Student: The target is a STAS/SEC14 domain-containing protein from Flavobacteriaceae: MSTTIKLNFCSLEIFKKNKIVIGTVNEGVHLTPELSETIVLTVFKHLGDYPMVYITNRINSYSIDPTLYTNISKIKNIIGFGVVCNKTRKTEISEIEKLFYKNKFKLFETMDNAMFWAIKTLEHNAIRAQIS

The starting minibinder is: HMSEEEIIKQVERIALRGFIKLILSDDDSPESKKIRKVLKAFLKIIKKKSKKYAEMAQIMLDALDKMN

Here is the predicted structure of the unmutated complex.
């Protein structure tokens, strides 16, 4: 089950039990470090610092201030960053995200594949934490 | 006119969607357990019929087995 949070600039669908968040930024938004901090604080309120996966549902056109990536990349409990977009929306932003997030980043054409990846990523992390 | 490959692809998409819904639900009702049984049957068929989707089908089967 999920909780939907509507902010002025985006919507967040939070699957608290599964530790998955799906974020959809509104059409025409310029995403700043201040706006991204609002997302981070909202997610922390619902999930705390447990390992989690964040998925961006990139169905709208928006711009990003790239300085926000330096702060977001320091968040240790986010173990995966997924992006869902169609083939025609591959952008320079996706290449910048790949650079900052490295092996935590993955691009998908469908939300079902992104969700499968998120579930698998969290399961593997839980197994590693138990063994180590 | 769908090829066997296209049919298997559509069956895999349906199975994946069903798997995601089951994992994200917090429902252990008798109806949910019946759906899980049917989904496992489809995943076993996908595993047999498709080398491309077999690993993904096995991952889903293993996860469904842990849901008790």
């Amino acid at each position: 089950m999920s909780t939907t949070i509507k902010l002025n600039f985006c919507s967040l669908e939070i699957f608290k039990k599964n530790k998955i968040v799906i974020g959809t930024v509104n059409e025409g938004v310029h995403l700043t470090p201040e706006l991204s901090e609002t997302i981070v604080l909202t997610v922390f309120k619902h999930l705390g610092d447990y390992p989690m996966v964040y998925i961006t549902n990139r169905i709208n056109s928006y711009s990003i201030d790239p300085t926000l990536y330096t702060n977001i990349s320091k968040i240790k409990n986010i173990i995966g960053f997924g992006v869902v977009c169609n083939k025609t929306r591959k952008t320079e932003i996706s290449e910048i995200e790949k650079l900052f997030y490295k092996n935590k980043f993955k691009l998908f054409e469908t939300m079902d594949n992104a969700m499968f990846w998120a579930i698998k990523t969290l399961e593997h992390n839980a197994i590693r934490a138990q063994i180590s | 006119h769908m090829s066997e490959e296209e049919i298997i692809k559509q069956v895999e998409r349906i199975a994946l969607r069903g798997f995601i819904k089951l994992i994200l639900s917090d429902d252990d009702s008798p109806e949910s357990k019946k759906i899980r049984k049917v989904l496992k049957a489809f995943l076993k068929i996908i595993k047999k019929k498709s080398k491309k989707y077999a690993e993904m089908a096995q991952i889903m089967l293993d996860a469904l087995d842990k849901m008790n």

All effects on binding are estimated from modeled structures and have not been tested experimentally.

The binder's I20 rests against target M115 and F116. Is I20V tolerated without loss of affinity?

Tutor: No, predicted affinity falls, so the starting design remains our reference, the best so far. The mutant has no reliable bound arrangement. Valine is one carbon smaller and may fill the space less well.

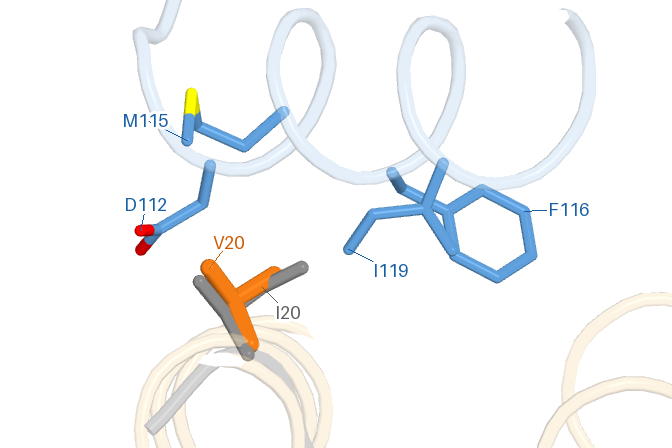
I20V near target D112, M115, F116 and I119, with the old side chain gray, the new one orange and target residues blue. Here and below, any dashes link polar atoms that lie close in one sampled model; the discussion ignores those that don't recur across predictions.

Student: A63, in the binder's third helix, makes no consistent target contact. Is A63F an improvement or a regression?

Tutor: A large predicted improvement, and it becomes the reference. F63 lies against target I119 and E123, while binder I59 gains contact with target K120. The ring probably spans a gap that alanine cannot, burying more nonpolar surface.

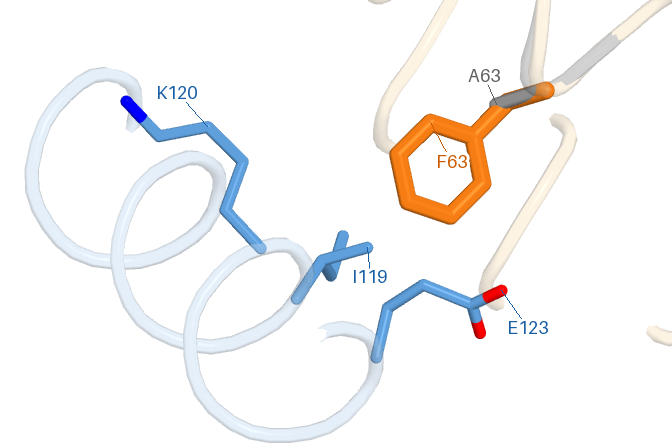
A63F with target I119, K120 and E123.

Student: In the binder's first helix, R17 touches target D112 and forms a salt bridge with it, while I23 touches target I119. What would you expect R17Q with I23M to do to binding?

Tutor: Probably weaken it, so the reference stays. Q17 hydrogen-bonds to D112. M23 keeps the I119 contact and adds a backbone hydrogen bond to target N18, and binder F63 reaches target K120. The lost charge pairing or methionine's flexibility could be responsible, but neither swap is isolated.

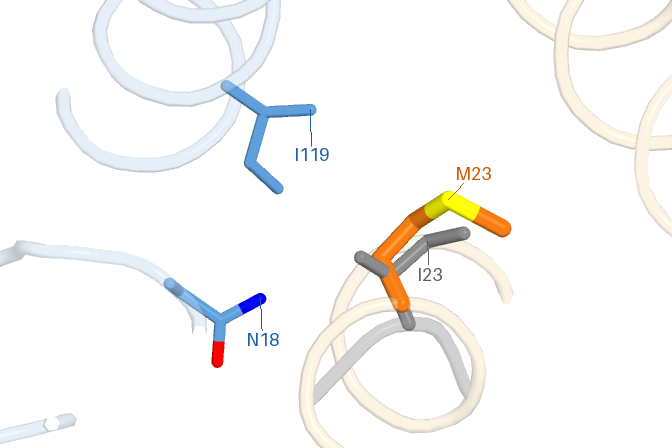
I23M with target N18 and I119.

Student: M60, in the binder's third helix, sits against target F116. Does M60D raise, lower or preserve binding?

Tutor: It lowers predicted binding sharply, and no convincing complex emerges. Aspartate is short and charged, so burying it against an aromatic ring is probably costly.

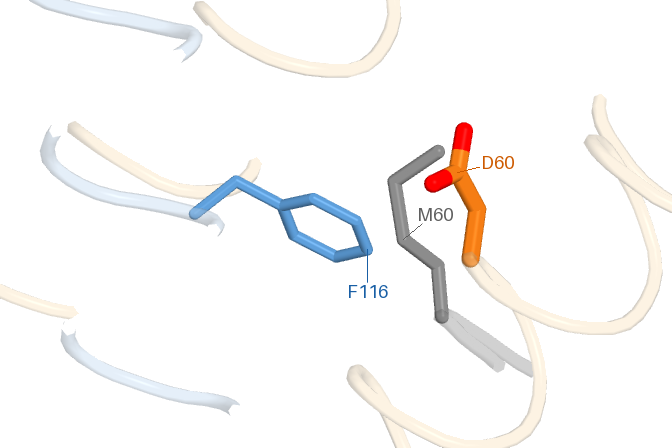
M60D overlaid on the reference pose, with target F116.

Student: F19, in the binder's first helix, also meets target F116. Is F19Y tolerated?

Tutor: No, much of the predicted affinity is lost, and the binder's placement becomes uncertain. Tyrosine adds only a hydroxyl, which suggests that this spot lacks either room or a hydrogen-bond partner for it.

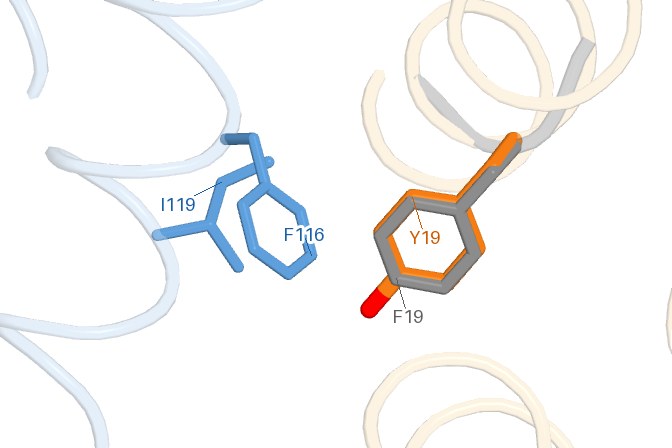
F19Y with target F116 and I119.

Student: Binder I23 touches target I119. Is I23L an improvement or a regression over the reference?

Tutor: A large predicted regression, with no dependable pose to inspect. The two side chains match in size and are both hydrophobic, so their different branching probably matters.

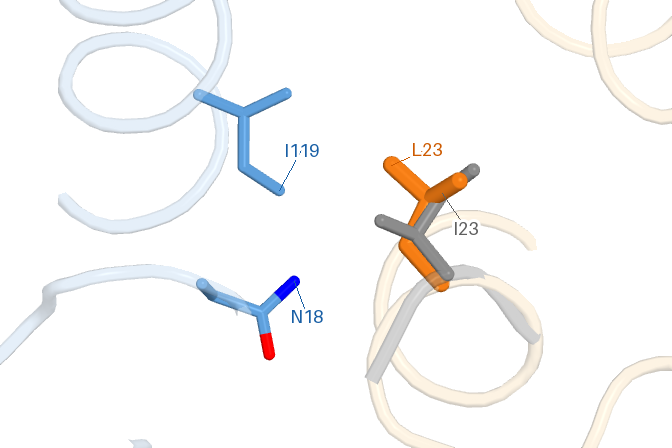
I23L with target N18 and I119.

Student: M56, in the binder's third helix, contacts target F116. What would you expect from M56I?

Tutor: Probably much weaker binding. I56 still touches F116, so the contacts do not explain the drop. Perhaps unbranched methionine fits around the ring better than the stiffer isoleucine.

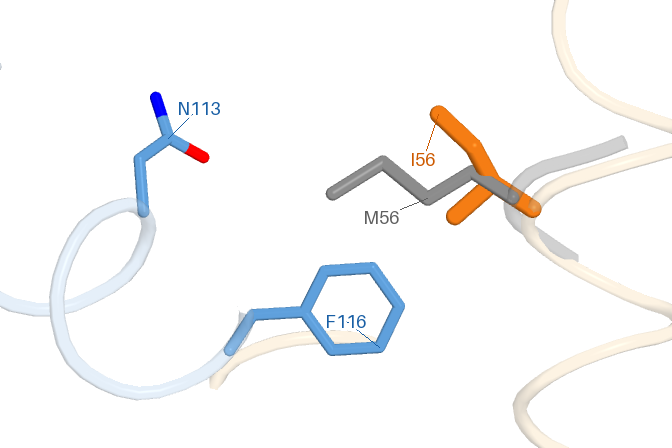
M56I with target N113 and F116.

Student: Returning to binder M60, against target F116, does M60Y raise, lower or preserve binding?

Tutor: It greatly lowers modeled binding, and the mutant cannot be placed with confidence. Taken with aspartate, this suggests a preference for a flexible, nonpolar chain over a charge or a bulky ring.

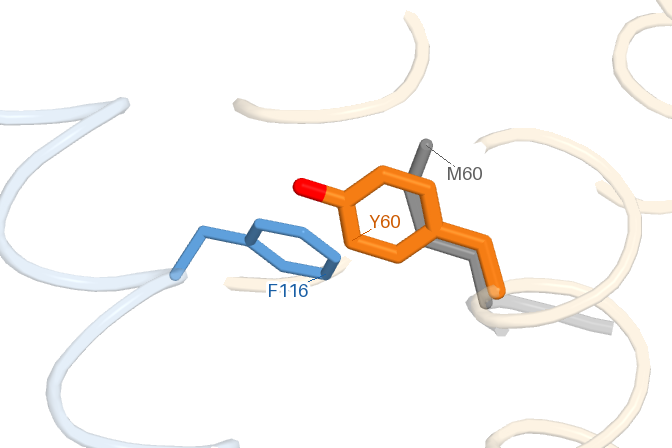
M60Y overlaid on the reference pose, with target F116.

Student: The binder's loop residue D26 touches target K17 and forms a salt bridge with it. On the binder's third helix, M60 meets target F116 and K66 pairs with target E123. Are D26Y, M60L and K66Y tolerated together?

Tutor: No, predicted affinity drops steeply, leaving no trustworthy pose. Tyrosines cannot sustain those salt bridges, and leucine may fit F116 less well than methionine. The share of each swap is unknown.

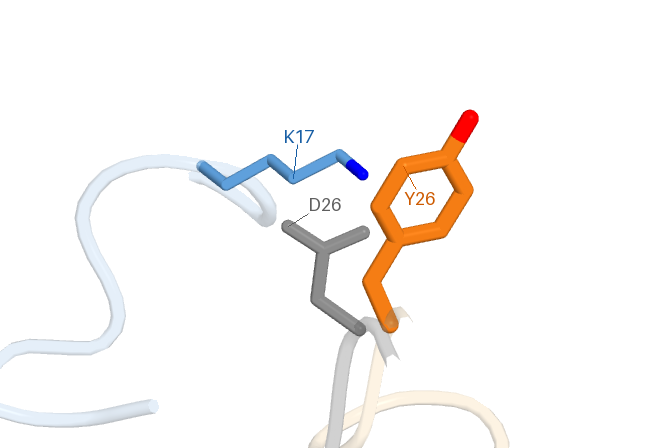
D26Y overlaid on the reference pose, with target K17.

Student: Binder F63 lies against target I119 and E123. Is F63Y a step forward or back?

Tutor: A step back in predicted binding, so phenylalanine stays. Y63 touches those same residues, which leaves the cause unclear. Its hydroxyl may lose contact with water without gaining a good partner.

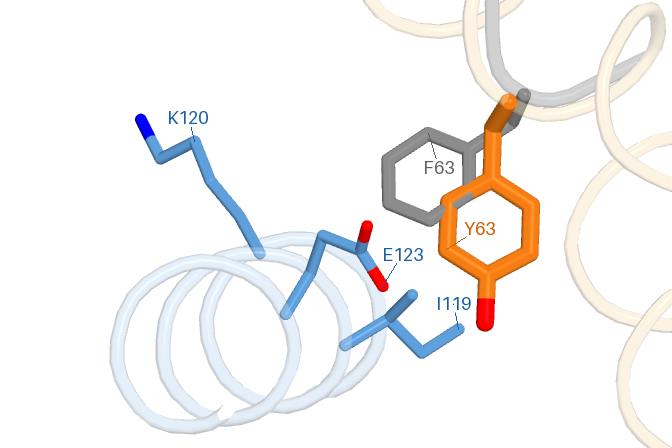
F63Y with target I119, K120 and E123.

Student: In the first helix, binder L16 contacts target D112, N113 and F116. Binder L24 nestles against target F15, N18 and M115, and its backbone hydrogen-bonds to that of target M1. What should L16Y with L24E do to binding?

Tutor: Probably weaken it greatly. No clear binding mode emerges. Tyrosine may crowd position 16, and glutamate brings a charge into a largely nonpolar site, so either could account for the loss.

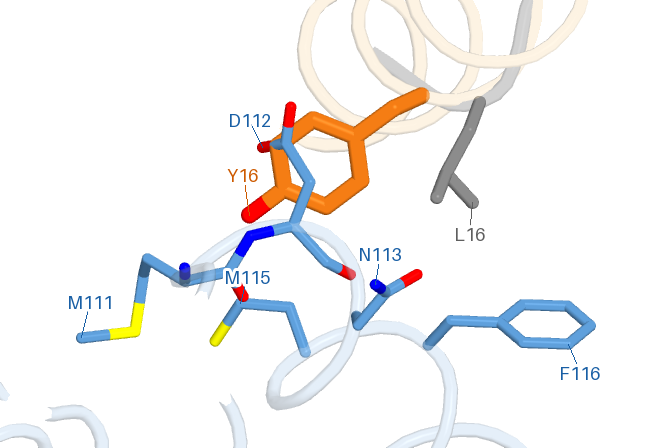
L16Y overlaid on the reference pose, with target M111, D112, N113, M115 and F116.

Student: Binder F19 rests on target F116. Does F19L raise, lower or preserve binding?

Tutor: It lowers predicted binding severely, and the pose is unreliable. Leucine is hydrophobic but lacks the broad, flat ring. Since tyrosine also does poorly, this position seems to favor an aromatic ring without a polar tip.

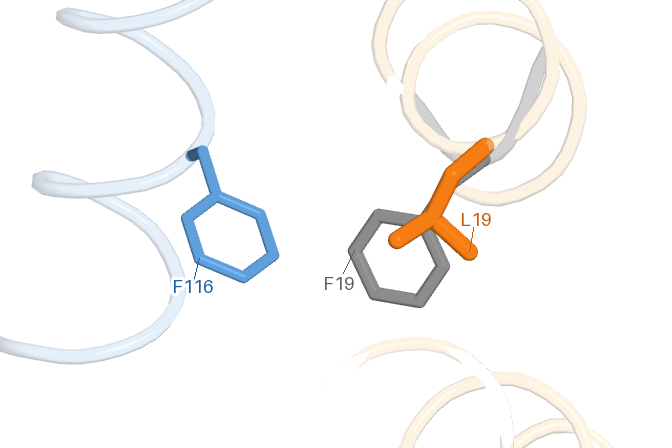
F19L with target F116.

Student: Binder L24 sits among target F15, N18 and M115, neighboring S25 only grazes target M1, and binder K66 pairs with target E123. Can the design take L24W, S25Y and K66R without losing affinity?

Tutor: No, the computed loss is large, with no well-defined complex. Arginine keeps the positive charge, so crowding by the adjacent new rings is a plausible cause, though the effects cannot be separated.

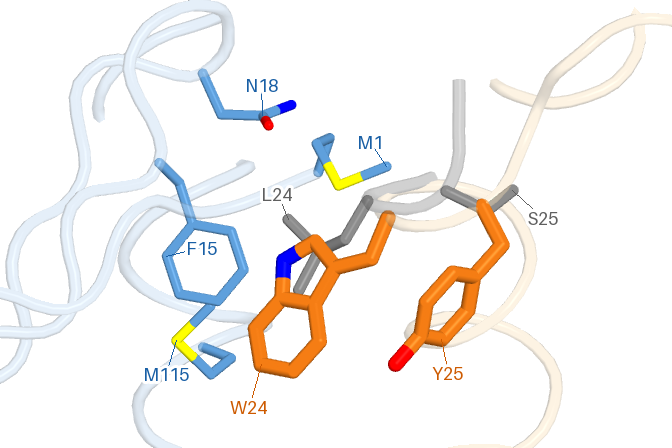
L24W and S25Y overlaid on the reference pose, with target M1, F15, N18 and M115.

Student: At that same site, against target F15, N18 and M115, is L24I alone an improvement or a regression?

Tutor: A large predicted regression. I24 keeps the backbone hydrogen bond to target M1 and still touches F15 and M115, but no longer N18. Moving the branch closer to the backbone probably spoils a close fit.

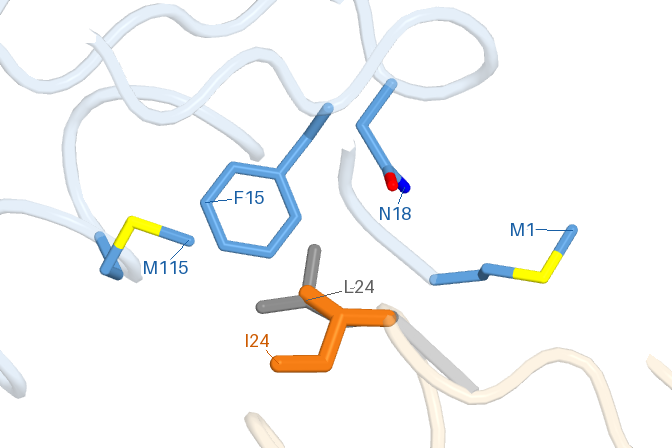
L24I with target M1, F15, N18 and M115.

Student: And what would you expect from L24H, replacing the same leucine among those neighbors?

Tutor: Probably far weaker binding, and the binder has no secure placement. Histidine's polar ring likely suits target F15 and M115 poorly. The reference still carries only A63F.

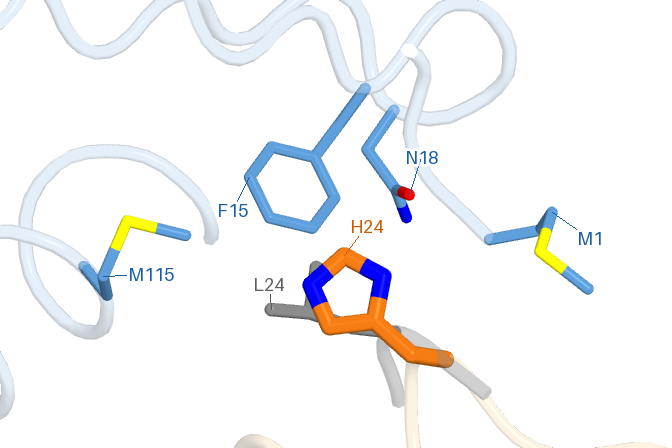
L24H overlaid on the reference pose, with target M1, F15, N18 and M115.

Student: Binder R17 forms a salt bridge with target D112, binder I23 touches target I119, and A57, in the binder's third helix, has no regular target contact. Do R17H, I23Y and A57S together raise, lower or preserve binding?

Tutor: They raise predicted binding, and all three enter the reference. H17 rests against D112 and hydrogen-bonds to it, Y23 keeps the I119 contact, and S57 still has no consistent target partner. Binder F63 also reaches target K120, although it does that in the weaker R17Q and I23M mutant too.

Histidine may offer packing that glutamine lacks, or tyrosine may cover I119 better than the aliphatic side chains do. No single swap can take the credit.

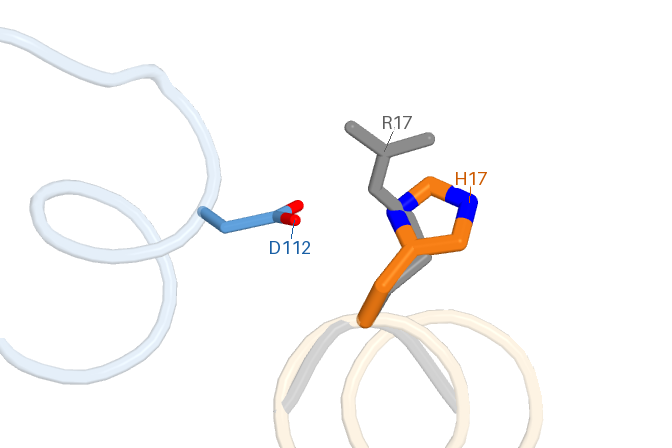
R17H with target D112.

Student: F42, in the binder's second helix, makes no lasting target contact, while I59, in its third, touches target F116 and K120. Is F42V with I59E tolerated?

Tutor: Yes, and predicted affinity even improves, so both join the reference. E59 still lies against F116 and now forms a salt bridge with K120, while binder F63 gains contact with F116. Glutamate plausibly serves both neighbors, with its methylene groups against the ring and its carboxylate toward the lysine. V42 gains no steady contact, but it could contribute indirectly by changing how the helices sit together.

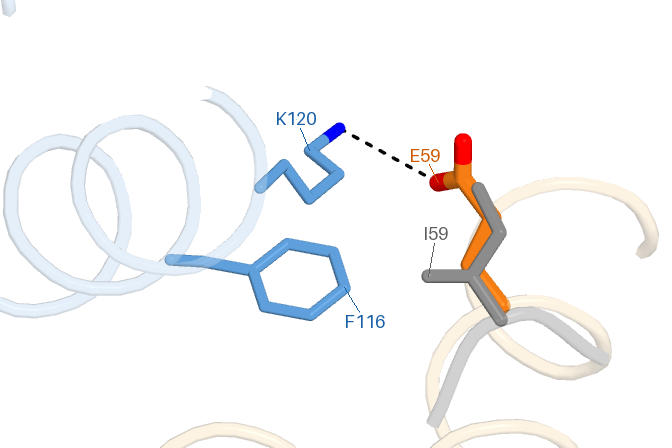
I59E with target F116 and K120.

Student: Which design comes out best overall?

Tutor: The one carrying R17H, I23Y, F42V, A57S, I59E and A63F: HMSEEEIIKQVERIALHGFIKLYLSDDDSPESKKIRKVLKAVLKIIKKKSKKYAEMSQEMLDFLDKMN

It is predicted to bind far better than the starting design, and its interface is modeled with confidence.

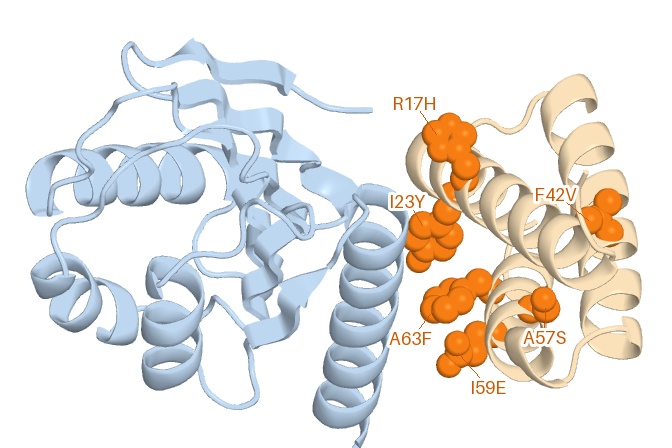
The whole final complex, with the target pale blue, the binder pale orange and side chains that differ from the start as orange spheres.

Student: What does this target want from a binder?

Tutor: The predictions favor a closely fitted, mostly nonpolar cradle around target F116. The binder's first helix supplies L16, F19 and I20, and its third supplies M56, M60 and F63. Phenylalanine at 63, which also covers target I119, K120 and E123, is the one gain traceable to a single swap. Leucine is preferred at binder position 24, against target F15, N18 and M115, and tyrosine at 23 works against target I119 as part of a combination.

Around that core, the favored design pairs charges: binder D26 with target K17, binder E59 with target K120, and binder K66 with target E123. Binder H17 hydrogen-bonds to target D112. These positions change only in combined mutants, so their individual value is less certain.

The predictions argue against shortening I20, removing the ring at 19, adding a hydroxyl at 19 or 63, and putting charged or bulky side chains at 24 or 60. They also warn against treating hydrophobic residues as interchangeable: I23L, L24I and M56I all look mild, yet each costs a great deal of predicted binding.